Target: Class I SAM-dependent methyltransferase, from Chloroflexota: MVHALSEARRALRPGGRLIDLRPTMRNRRVELDLAGATLFLGEIDSSCTFSDHVAANASLDAALAAGDIRLEHKTAFAYVTDLDSLADLREFEAGFRRSVMPESIYEQIRLLTADETEDFLIRVRREIMIARYRRMPDTVLTESQ

Starting antibody Fv, with the heavy and light chains each numbered sequentially from their first residue: VH: QVQLQQSRAELARPGASVKMSCKASGYTGKAYFIQWVKQRPGQALEWIGYILTGPDIIKNNQKFKDKATLTADKSSSTAYMQLSSLTSDDSAVYYCARSPSYPDYWGQGTTLTVSS VL: DIVLTQSPAILSVTPGDSVSLSCRASQSVSFDLHWYQQRSHESPRLLITYVNERASGIPSRFSGNGSGTDFTLNINSVETEDFGMYFCQQSDSENATFGGGTKLEIK

Predicted starting complex, target first:
């Protein structure tokens, strides 16, 4: 995962490229695919990480305002994780550092799949932002007066 | 292939109730989602709610909580929607559809006309 | 409720033209936006899920793009069977909402 790279500022030579690749401040969304139908179950609460995103955004905004970097392109995409079972979802949750899986998501899956003999799929969707910046040359002022 | 067959058009008087049906075929599992959508001419589609048949788990749009009652009969693979206390605002085409998040297969619609 | 505003309300074109239909959300819906076609006297038909994923059986002349609040449905080289109504729908909130539609009609 490129998470650590998206939050780190790197010193770049003038003319170099900076890539900011990280999750947005939208919580991950959990869906159930059951018998071909899709149902949204709820969000993974990652709100305790949002202060880090705010700080990173402020640093980029300051660099843009100072003319140190220029935004060349910004887009977003969805990152999807497919899980085949409740056990896989619990293992996925075990990797959380500062996110919380609502127990109601597990309760819904247990209830919705209790009588189902067909396969189901649990999908976790995450919005990822990618932005490309250019490091601007330092301004060299002459001593002419 | 999933197919949804809806009951025929209904004509009703204000204050009455009607119950329309949506028969599903082509499912391989015992439980399936059916959602309901209202379409009035010149207006956007409105989501009413869904039911997961089998355990009969229901979710309603708050606007329709007192208007629409969703039920299902698992043995006949049929979902039902009952509309109560009808007014002219209830005149619309009503669709059933699969998949609660984005309806992928749609029934043919049931037209309800409420006239005095 | 999240309001979806579609524009234009009516788009008159000749078969073979390429067109873009707009859907604007009152707040970000991320990628949870879907597109439907409804021909005259027919039920809606799913075209695209999650902004840009064509549903099964949908021709490649249909495509979508956007994220957040601004979304576009593109039809490359309109065919005669493409005339009808087009709706967007969001699934970001618990109360799904639909746009008012764009009517694509023959010029």
């Amino acid at each position: 995962m490129v998470h650590a790279l998206s939050e780190a500022r790197r010193a770049l030579r003038p003319g170099g490229r900076l890539i900011d690749l990280r999750p947005t401040m939208r919580n991950r969304r959990v869906e159930l695919d059951l018998a071909g139908a899709t149902l949204f179950l709820g969000e993974i609460d990652s709100s305790c990480t949002f202060s880090d995103h705010v700080a990173a955004n402020a640093s980029l905004d300051a660099a843009l305002a100072a003319g140190d970097i220029r935004l060349e392109h910004k887009t977003a995409f969805a990152y999807v994780t497919d899980l085949d079972s409740l056990a896989d979802l619990r293992e996925f949750e075990a990797g959380f550092r500062r996110s919380v899986m609502p127990e109601s998501i597990y309760e819904q899956i247990r209830l919705l799949t209790a009588d189902e003999t067909e396969d189901f799929l649990i999908r976790v969707r995450r919005e990822i932002m990618i932005a490309r910046y250019r490091r601007m040359p330092d301004t060299v002022l002459t001593e002419s007066q | 292939q999933v197919q949804l067959q809806q009951s025929r058009a209904e004509l009703a008087r204000p204050g009455a109730s009607v119950k329309m049906s949506c028969k599903a075929s082509g499912y391989t599992g015992k439980a399936y989602f059916i959602q309901w959508v209202k379409q009035r001419p010149g207006q956007a589609l409105e989501w009413i709610g869904y039911i997961l048949t089998g355990p009969d788990i229901i979710k309603n749009n708050q606007k329709f909580k007192d208007k629409a009652t969703l039920t299902a009969d698992k043995s006949s693979s049929t979902a039902y929607m009952q509309l109560s206390s009808l007014t002219s605002d209830d005149s619309a085409v009503y669709y059933c559809a699969r998949s609660p998040s984005y309806p992928d297969y749609w029934g043919q619609g049931t037209t309800l006309t409420v006239s005095s | 409720d999240i309001v979806l505003t579609q524009s234009p309300a009516i788009l008159s074109v000749t078969p073979g033209d390429s067109v873009s239909l707009s859907c604007r959300a009152s707040q970000s819906v991320s990628f949870d936006l879907h597109w439907y076609q409804q021909r005259s006297h027919e039920s809606p038909r799913l075209l695209i899920t999650y902004v840009n994923e064509r549903a099964s059986g949908i021709p490649s002349r249909f495509s979508g793009n956007g994220s957040g609040t601004d979304f576009t449905l593109n039809i490359n080289s309109v065919e005669t069977e493409d005339f009808g109504m087009y709706f967007c729908q969001q699934s970001d909130s618990e109360n799904a909402t639909f746009g008012g539609g764009t009517k694509l009609e023959i010029k």

Every structure and every gain or loss in binding described here came out of a computation; none was tested at the bench.

## Variant 1: heavy Phe33Val

The first swap, heavy Phe33Val, fell in CDR-H1 of the starting design. Predicted affinity fell sharply, and the starting design remained the incumbent. Phe33 had rested its aromatic ring against a greasy patch of the target formed by Ala37, Leu39 and Leu112. With valine, the model gave no reliable placement of the antibody, so the new contacts could not be read. Valine is also hydrophobic but much smaller, so the likely problem was lost size: too little side chain to cover the patch.

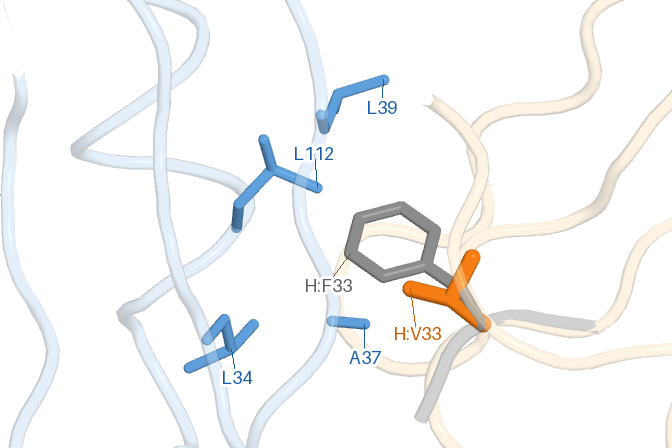
Heavy Phe33Val laid onto the earlier design's pose, with the old side chain in gray, the new one in orange, and the target's Leu34, Ala37, Leu39 and Leu112 in blue. These views use one predicted model apiece and draw its polar contacts as dashes; the discussion ignores those that don't recur across predictions.

## Variant 2: light Asp92Leu

Next came light Asp92Leu, in CDR-L3. Predicted affinity dropped by a wide margin, and the swap was not kept. In the incumbent, Asp92 formed salt bridges with two target arginines, Arg26 and Arg29, and its backbone also hydrogen-bonded to Arg29. The leucine version had no trustworthy pose to compare. The simplest inference is one of charge: leucine cannot answer two positive side chains, while aspartate can.

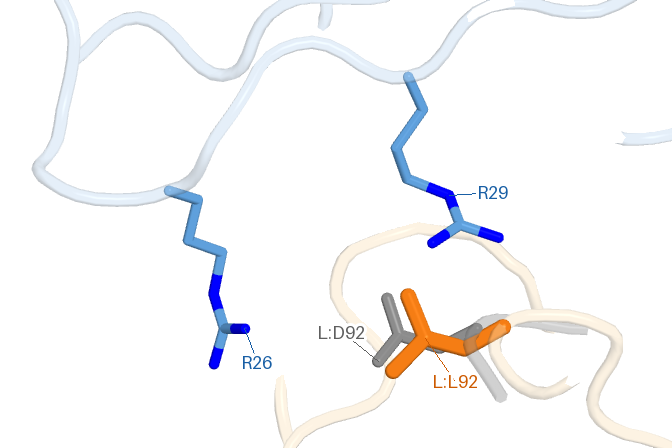
Light Asp92Leu beside the target's Arg26 and Arg29.

## Variant 3: light Tyr50Gln

Light Tyr50Gln changed the CDR-L2 residue that touches the target's Glu31 and Arg125. Here too predicted affinity fell heavily, leaving the starting design in place. Tyr50 had hydrogen-bonded to Glu31 and lain against Arg125. Glutamine is polar and could in principle hydrogen-bond as well, but it has no aromatic ring, which may be what was missed. That reading is tentative, because the variant's pose was too uncertain to show what glutamine did.

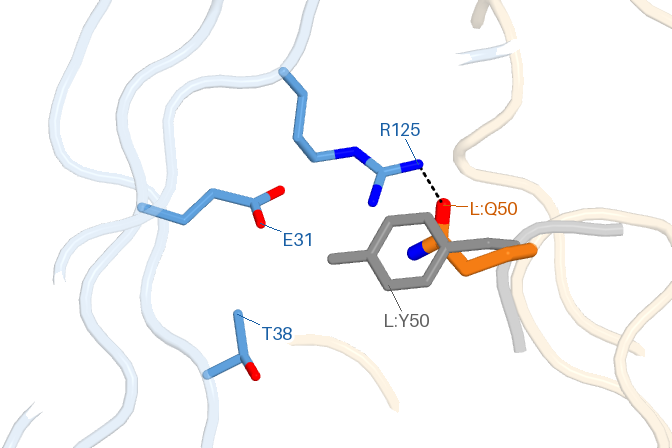
Light Tyr50Gln with the target's Glu31, Thr38 and Arg125.

## Variant 4: heavy Gly54Tyr

Heavy Gly54Tyr put a large aromatic side chain into CDR-H2, where glycine had made no lasting contact with the target. Predicted affinity rose, and this variant became the incumbent. The new Tyr54 hydrogen-bonded to the target's Asp115 and packed against it. Two neighboring parts of the heavy chain also joined in: Lys30 formed a salt bridge with Asp115, and Pro55 came to rest on the target's Leu112. A plausible reason is that tyrosine, being both large and polar, could reach an acidic residue that glycine left alone. How much the tyrosine itself contributed, and how much came from the contacts around it, cannot be separated.

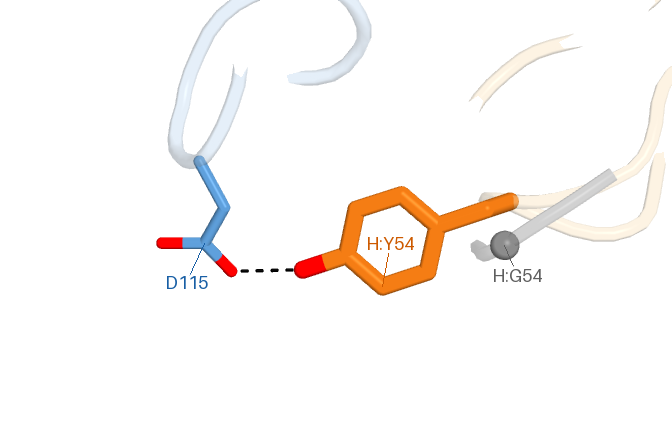
Heavy Gly54Tyr beside the target's Asp115.

## Variant 5: light Phe31Ile

With Tyr54 carried forward, the swap moved to CDR-L1 as light Phe31Ile. Predicted affinity fell sharply, and the incumbent was unchanged. Phe31 had covered a run of target residues, Ala76, Phe77 and Ala78, and also touched Glu127. No dependable pose emerged for the isoleucine version. Since isoleucine keeps the hydrophobic character but gives up the aromatic ring and some bulk, hydrophobicity alone was apparently not enough here.

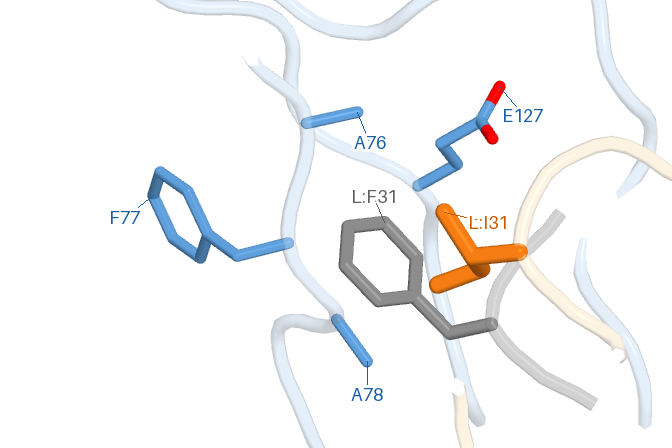
Light Phe31Ile with the target's Ala76, Phe77, Ala78 and Glu127.

## Variant 6: light Asp32Gln

Light Asp32Gln altered the neighboring CDR-L1 position. Predicted affinity rose, so glutamine was carried forward alongside heavy Tyr54. The old aspartate had two opposing relationships with the target: a salt bridge with Arg29, and an unfavorable closeness to Glu31, which carries the same negative charge. Gln32 gave up the salt bridge but still packed against Arg29. Removing the clash of like charges probably outweighed the lost attraction. Elsewhere, the backbone of heavy Gly29 now hydrogen-bonded to the target's Glu118, so the swap may not account for the whole gain.

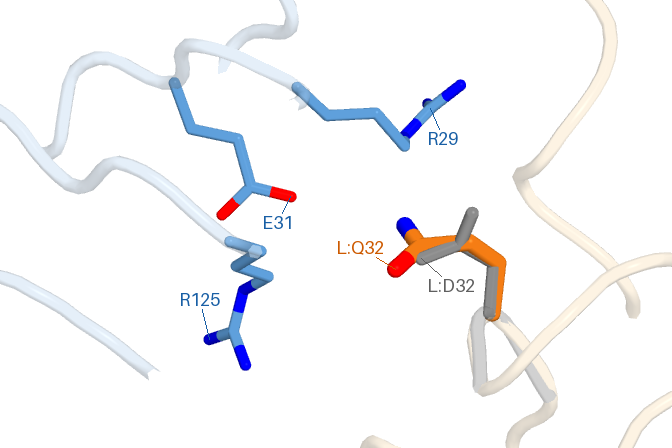
Light Asp32Gln with the target's Arg29, Glu31 and Arg125.

## Variant 7: heavy Gly29Leu

Heavy Gly29Leu placed a bulky hydrophobic side chain in CDR-H1. Predicted affinity stayed about where it was, and the incumbent kept its glycine. The backbone hydrogen bond from Gly29 to the target's Glu118 disappeared, and Leu29 found no steady contact to replace it. Losing that bond at so little cost suggests that it contributed little to the predicted binding.

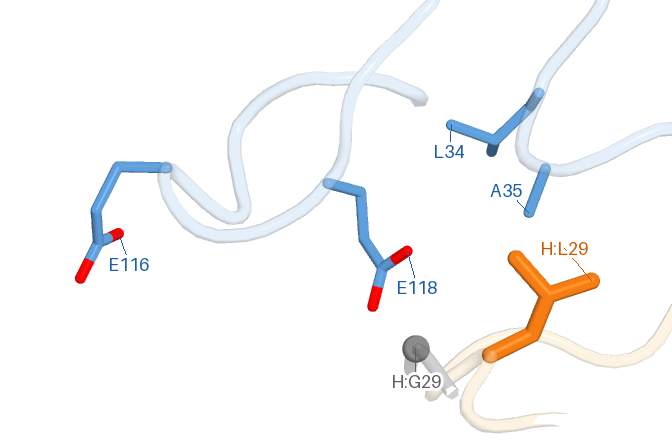
Heavy Gly29Leu with the target's Leu34, Ala35, Glu116 and Glu118.

## Variant 8: light Gln32Ile

Light Gln32Ile returned to the CDR-L1 position already changed from aspartate. Predicted affinity fell, though not drastically, and Gln32 stayed. Both side chains packed against the target's Arg29, so the contact there looked much the same on paper. The difference may be polarity: isoleucine is as free of charge as glutamine, but it offers only a greasy surface to a charged neighborhood. The heavy chain's Thr28 also lost its hydrogen bond to the target's Glu118, and that may have played a part.

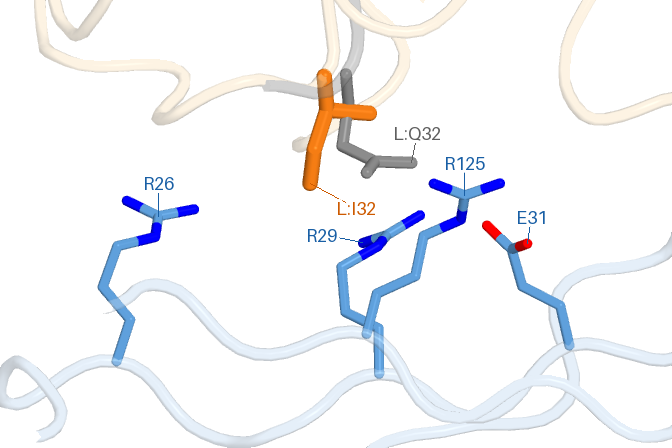
Light Gln32Ile with the target's Arg26, Arg29, Glu31 and Arg125.

## Variant 9: heavy Gly29Asn

Heavy Gly29Asn tried a polar side chain where leucine had been tested. Predicted affinity was essentially level with the incumbent, which was retained. Asn29 packed against the target's Glu118, whereas Gly29 had reached the same residue through a backbone hydrogen bond. One contact replaced another with no clear profit. Together with the leucine result, this suggests a tolerant position that has little influence on predicted binding.

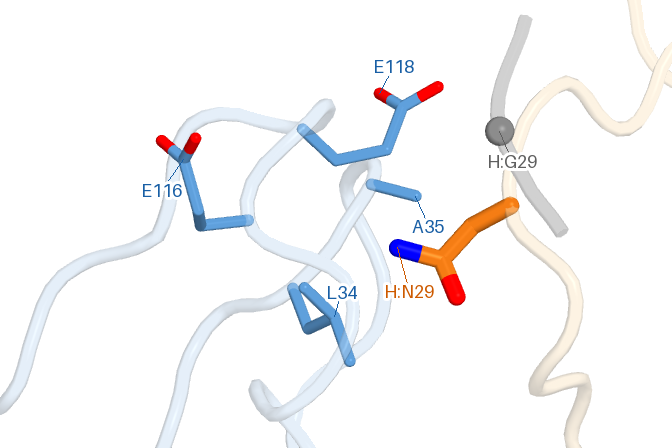
Heavy Gly29Asn with the target's Leu34, Ala35, Glu116 and Glu118.

## Variant 10: light Tyr50Asn

Light Tyr50Asn revisited CDR-L2, now with heavy Tyr54 and light Gln32 present. Predicted affinity barely moved, and the incumbent kept its tyrosine. Asn50 still packed against the target's Arg125 but lost the hydrogen bond to Glu31. This sits awkwardly beside the steep drop seen with glutamine, a chemically similar residue. The two swaps were made in different backgrounds, and the contacts do not explain the disagreement. Tyr50 therefore looks useful, but its importance is uncertain.

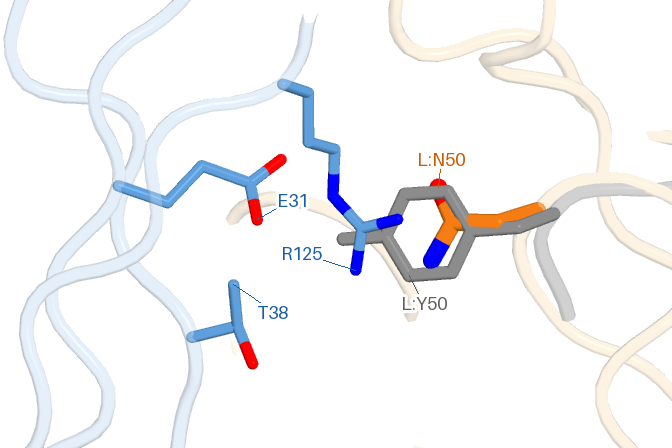
Light Tyr50Asn with the target's Glu31, Thr38 and Arg125.

## Variant 11: heavy Pro100Tyr

Heavy Pro100Tyr enlarged a residue in the middle of CDR-H3. Predicted affinity fell sharply, and Pro100 was retained. Proline had packed on the target's Leu39. Tyrosine kept that contact, added Phe40, and gained a backbone-to-backbone hydrogen bond with Thr38, so its own position looked richer than before. The losses lay nearby: heavy Ser101 no longer hydrogen-bonded to the backbone of Thr38, and heavy Gly29 lost its bond to Glu118. Perhaps the larger residue disturbed a well-fitted loop, though the contacts do not fully explain so large a fall.

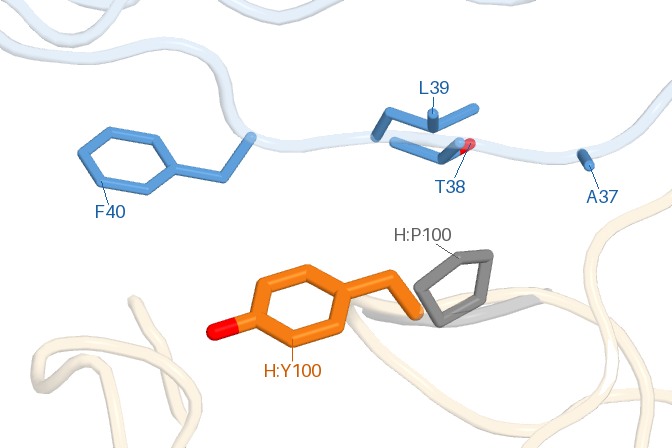
Heavy Pro100Tyr with the target's Ala37, Thr38, Leu39 and Phe40.

## Variant 12: heavy Ala31Lys

Heavy Ala31Lys exchanged a small CDR-H1 side chain for a long, positively charged one. Predicted affinity rose, and lysine joined the incumbent with heavy Tyr54 and light Gln32. Ala31 had only grazed the target's Leu34, Ala35 and Glu116. Lys31 packed properly on Leu34 and hydrogen-bonded to the backbone of Leu112. Its extra length is the likely reason, since alanine is too short to do both. The gain came despite two losses: the backbone bond from heavy Gly29 to Glu118, and the hydrogen bond from heavy Tyr54 to Asp115.

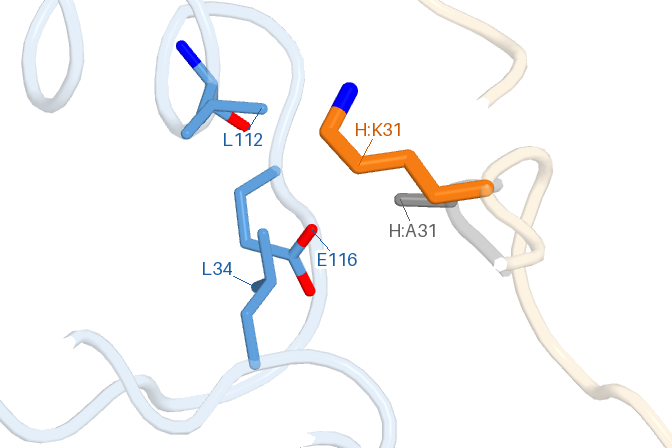
Heavy Ala31Lys with the target's Leu34, Leu112 and Glu116.

## Variant 13: heavy Phe33Glu

Heavy Phe33Glu set a negative charge where the aromatic ring had been. Predicted affinity fell, and the incumbent held. Phe33 had been packed on the target's Ala37 and Leu39; Glu33 made only faint contact with them and with Leu34. A charged side chain is a poor match for such hydrophobic neighbors. CDR-H3 suffered as well, with heavy Ser99 no longer packing on Ala37 and heavy Ser101 losing its backbone pairing with Thr38.

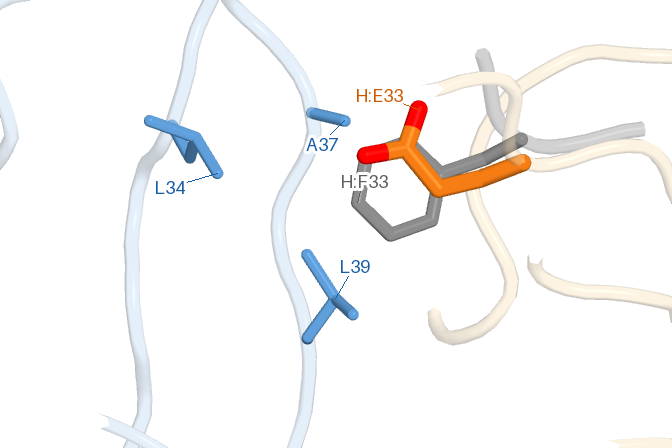
Heavy Phe33Glu with the target's Leu34, Ala37 and Leu39.

## Variant 14: light Ser28Gly

Light Ser28Gly removed a small side chain from CDR-L1. Predicted affinity was nearly unchanged, so serine remained. Both residues made the same hydrogen bond to the target's Arg26, and both made it through the backbone. Because that contact never depended on the serine side chain, its removal would be expected to matter little.

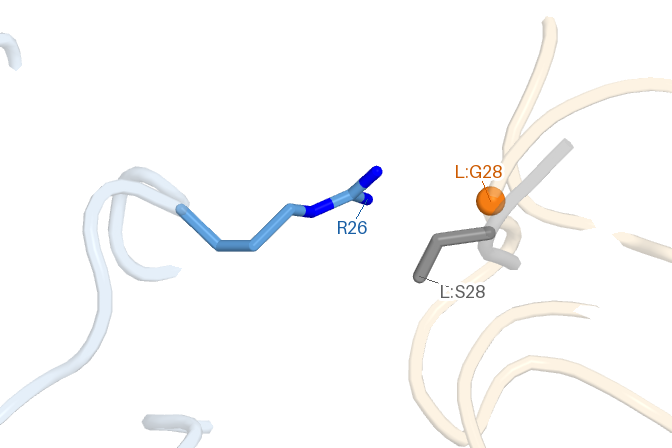
Light Ser28Gly beside the target's Arg26.

## Variant 15: light Phe31Pro

Light Phe31Pro tested the aromatic CDR-L1 position a second time. Predicted affinity fell steeply, as it had with isoleucine, and Phe31 stayed. The broad contact with the target's Ala76, Phe77, Ala78 and Glu127 shrank to a light touch on Ala78 and Glu127. Light Ser30 gained a backbone hydrogen bond to Arg26, but this did not make up the deficit. Proline is smaller and not aromatic, so it probably left much of the patch uncovered.

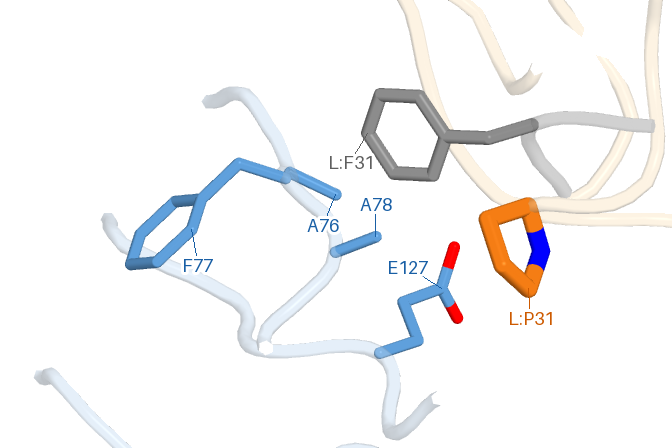
Light Phe31Pro with the target's Ala76, Phe77, Ala78 and Glu127.

## Variant 16: light Gln32Ser

Light Gln32Ser shortened the side chain facing the target's Arg29. Predicted affinity held roughly steady, and glutamine was kept. Gln32 had packed on Arg29, while Ser32 hardly reached it. Serine nevertheless shares glutamine's polar, uncharged character, which may be what this position mainly requires. That would fit the earlier gain on losing aspartate's charge and the loss with greasy isoleucine.

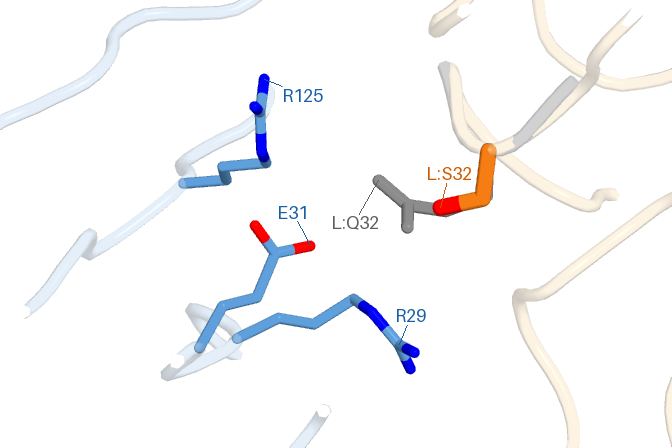
Light Gln32Ser with the target's Arg29, Glu31 and Arg125.

## Variant 17: heavy Ser99Arg

Heavy Ser99Arg brought a long, charged side chain into CDR-H3. Predicted affinity fell sharply, and the incumbent stood. Ser99 had packed on the target's Ala37 and hydrogen-bonded to the backbone of Thr38. Arg99 still packed on Ala37 but hydrogen-bonded to the backbone of Gly36 instead. Heavy Ser101 meanwhile lost both its backbone pairing with Thr38 and its packing there. Arginine's bulk probably disrupted a close fit that serine allowed.

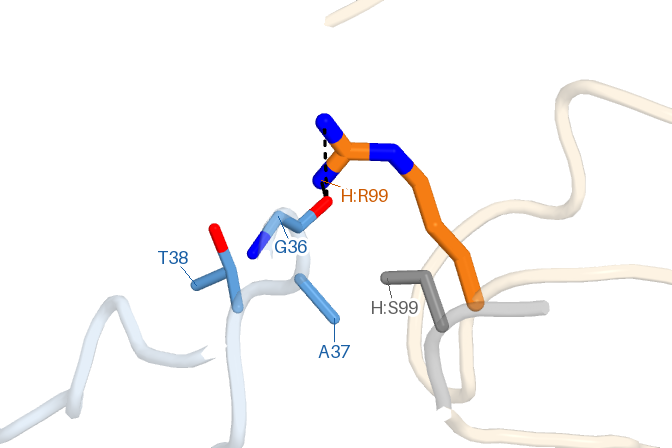
Heavy Ser99Arg with the target's Gly36, Ala37 and Thr38.

## The final design

The best design carried heavy Ala31Lys, heavy Gly54Tyr and light Asp32Gln. Its predicted affinity was far above that of the starting design, and its modelled interface was confident.

Final antibody Fv, heavy and light chains: VH: QVQLQQSRAELARPGASVKMSCKASGYTGKKYFIQWVKQRPGQALEWIGYILTYPDIIKNNQKFKDKATLTADKSSSTAYMQLSSLTSDDSAVYYCARSPSYPDYWGQGTTLTVSS VL: DIVLTQSPAILSVTPGDSVSLSCRASQSVSFQLHWYQQRSHESPRLLITYVNERASGIPSRFSGNGSGTDFTLNINSVETEDFGMYFCQQSDSENATFGGGTKLEIK

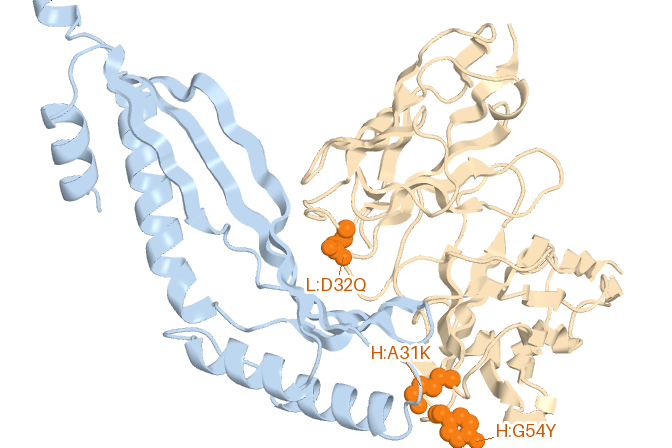
The whole final complex, with the target in pale blue, the antibody in pale orange, and the side chains that differ from the start as orange spheres.

## What this target wants from a binder

The predictions favor a large aromatic residue at heavy position 33, over the target's Ala37 and Leu39. Both a smaller hydrophobic residue and a charged one lowered predicted affinity. Light position 31 follows a similar rule: phenylalanine covers Ala76, Phe77 and Ala78, and neither isoleucine nor proline could replace it.

In CDR-H3, compact residues are favored along the target strand around Thr38. Serine at 99 and proline at 100 outperformed arginine and tyrosine, even though the larger residues made contacts of their own. Extra contacts at one position are a poor bargain if the neighboring loop loses its hold.

Charge needs matching residue by residue. Light Asp92 suits the target's Arg26 and Arg29, and leucine there was costly. At light position 32, close to both Arg29 and Glu31, an uncharged polar side chain is preferred: glutamine and serine were about equal, while aspartate and isoleucine did less well.

Longer side chains are predicted to help at two heavy-chain positions near the edge of the starting contacts. Lysine at 31 reaches Leu34 and the backbone of Leu112. Tyrosine at 54 improved the prediction when introduced, but its hydrogen bond to Asp115 was absent once Lys31 arrived, so the lasting reason for its benefit is unclear.

Heavy position 29 and light position 28 tolerated the changes tried and seem poor places to look for large gains. Light Tyr50 is the safe choice at its position, with doubt attached, since glutamine was predicted to be very harmful and asparagine nearly neutral in a later background.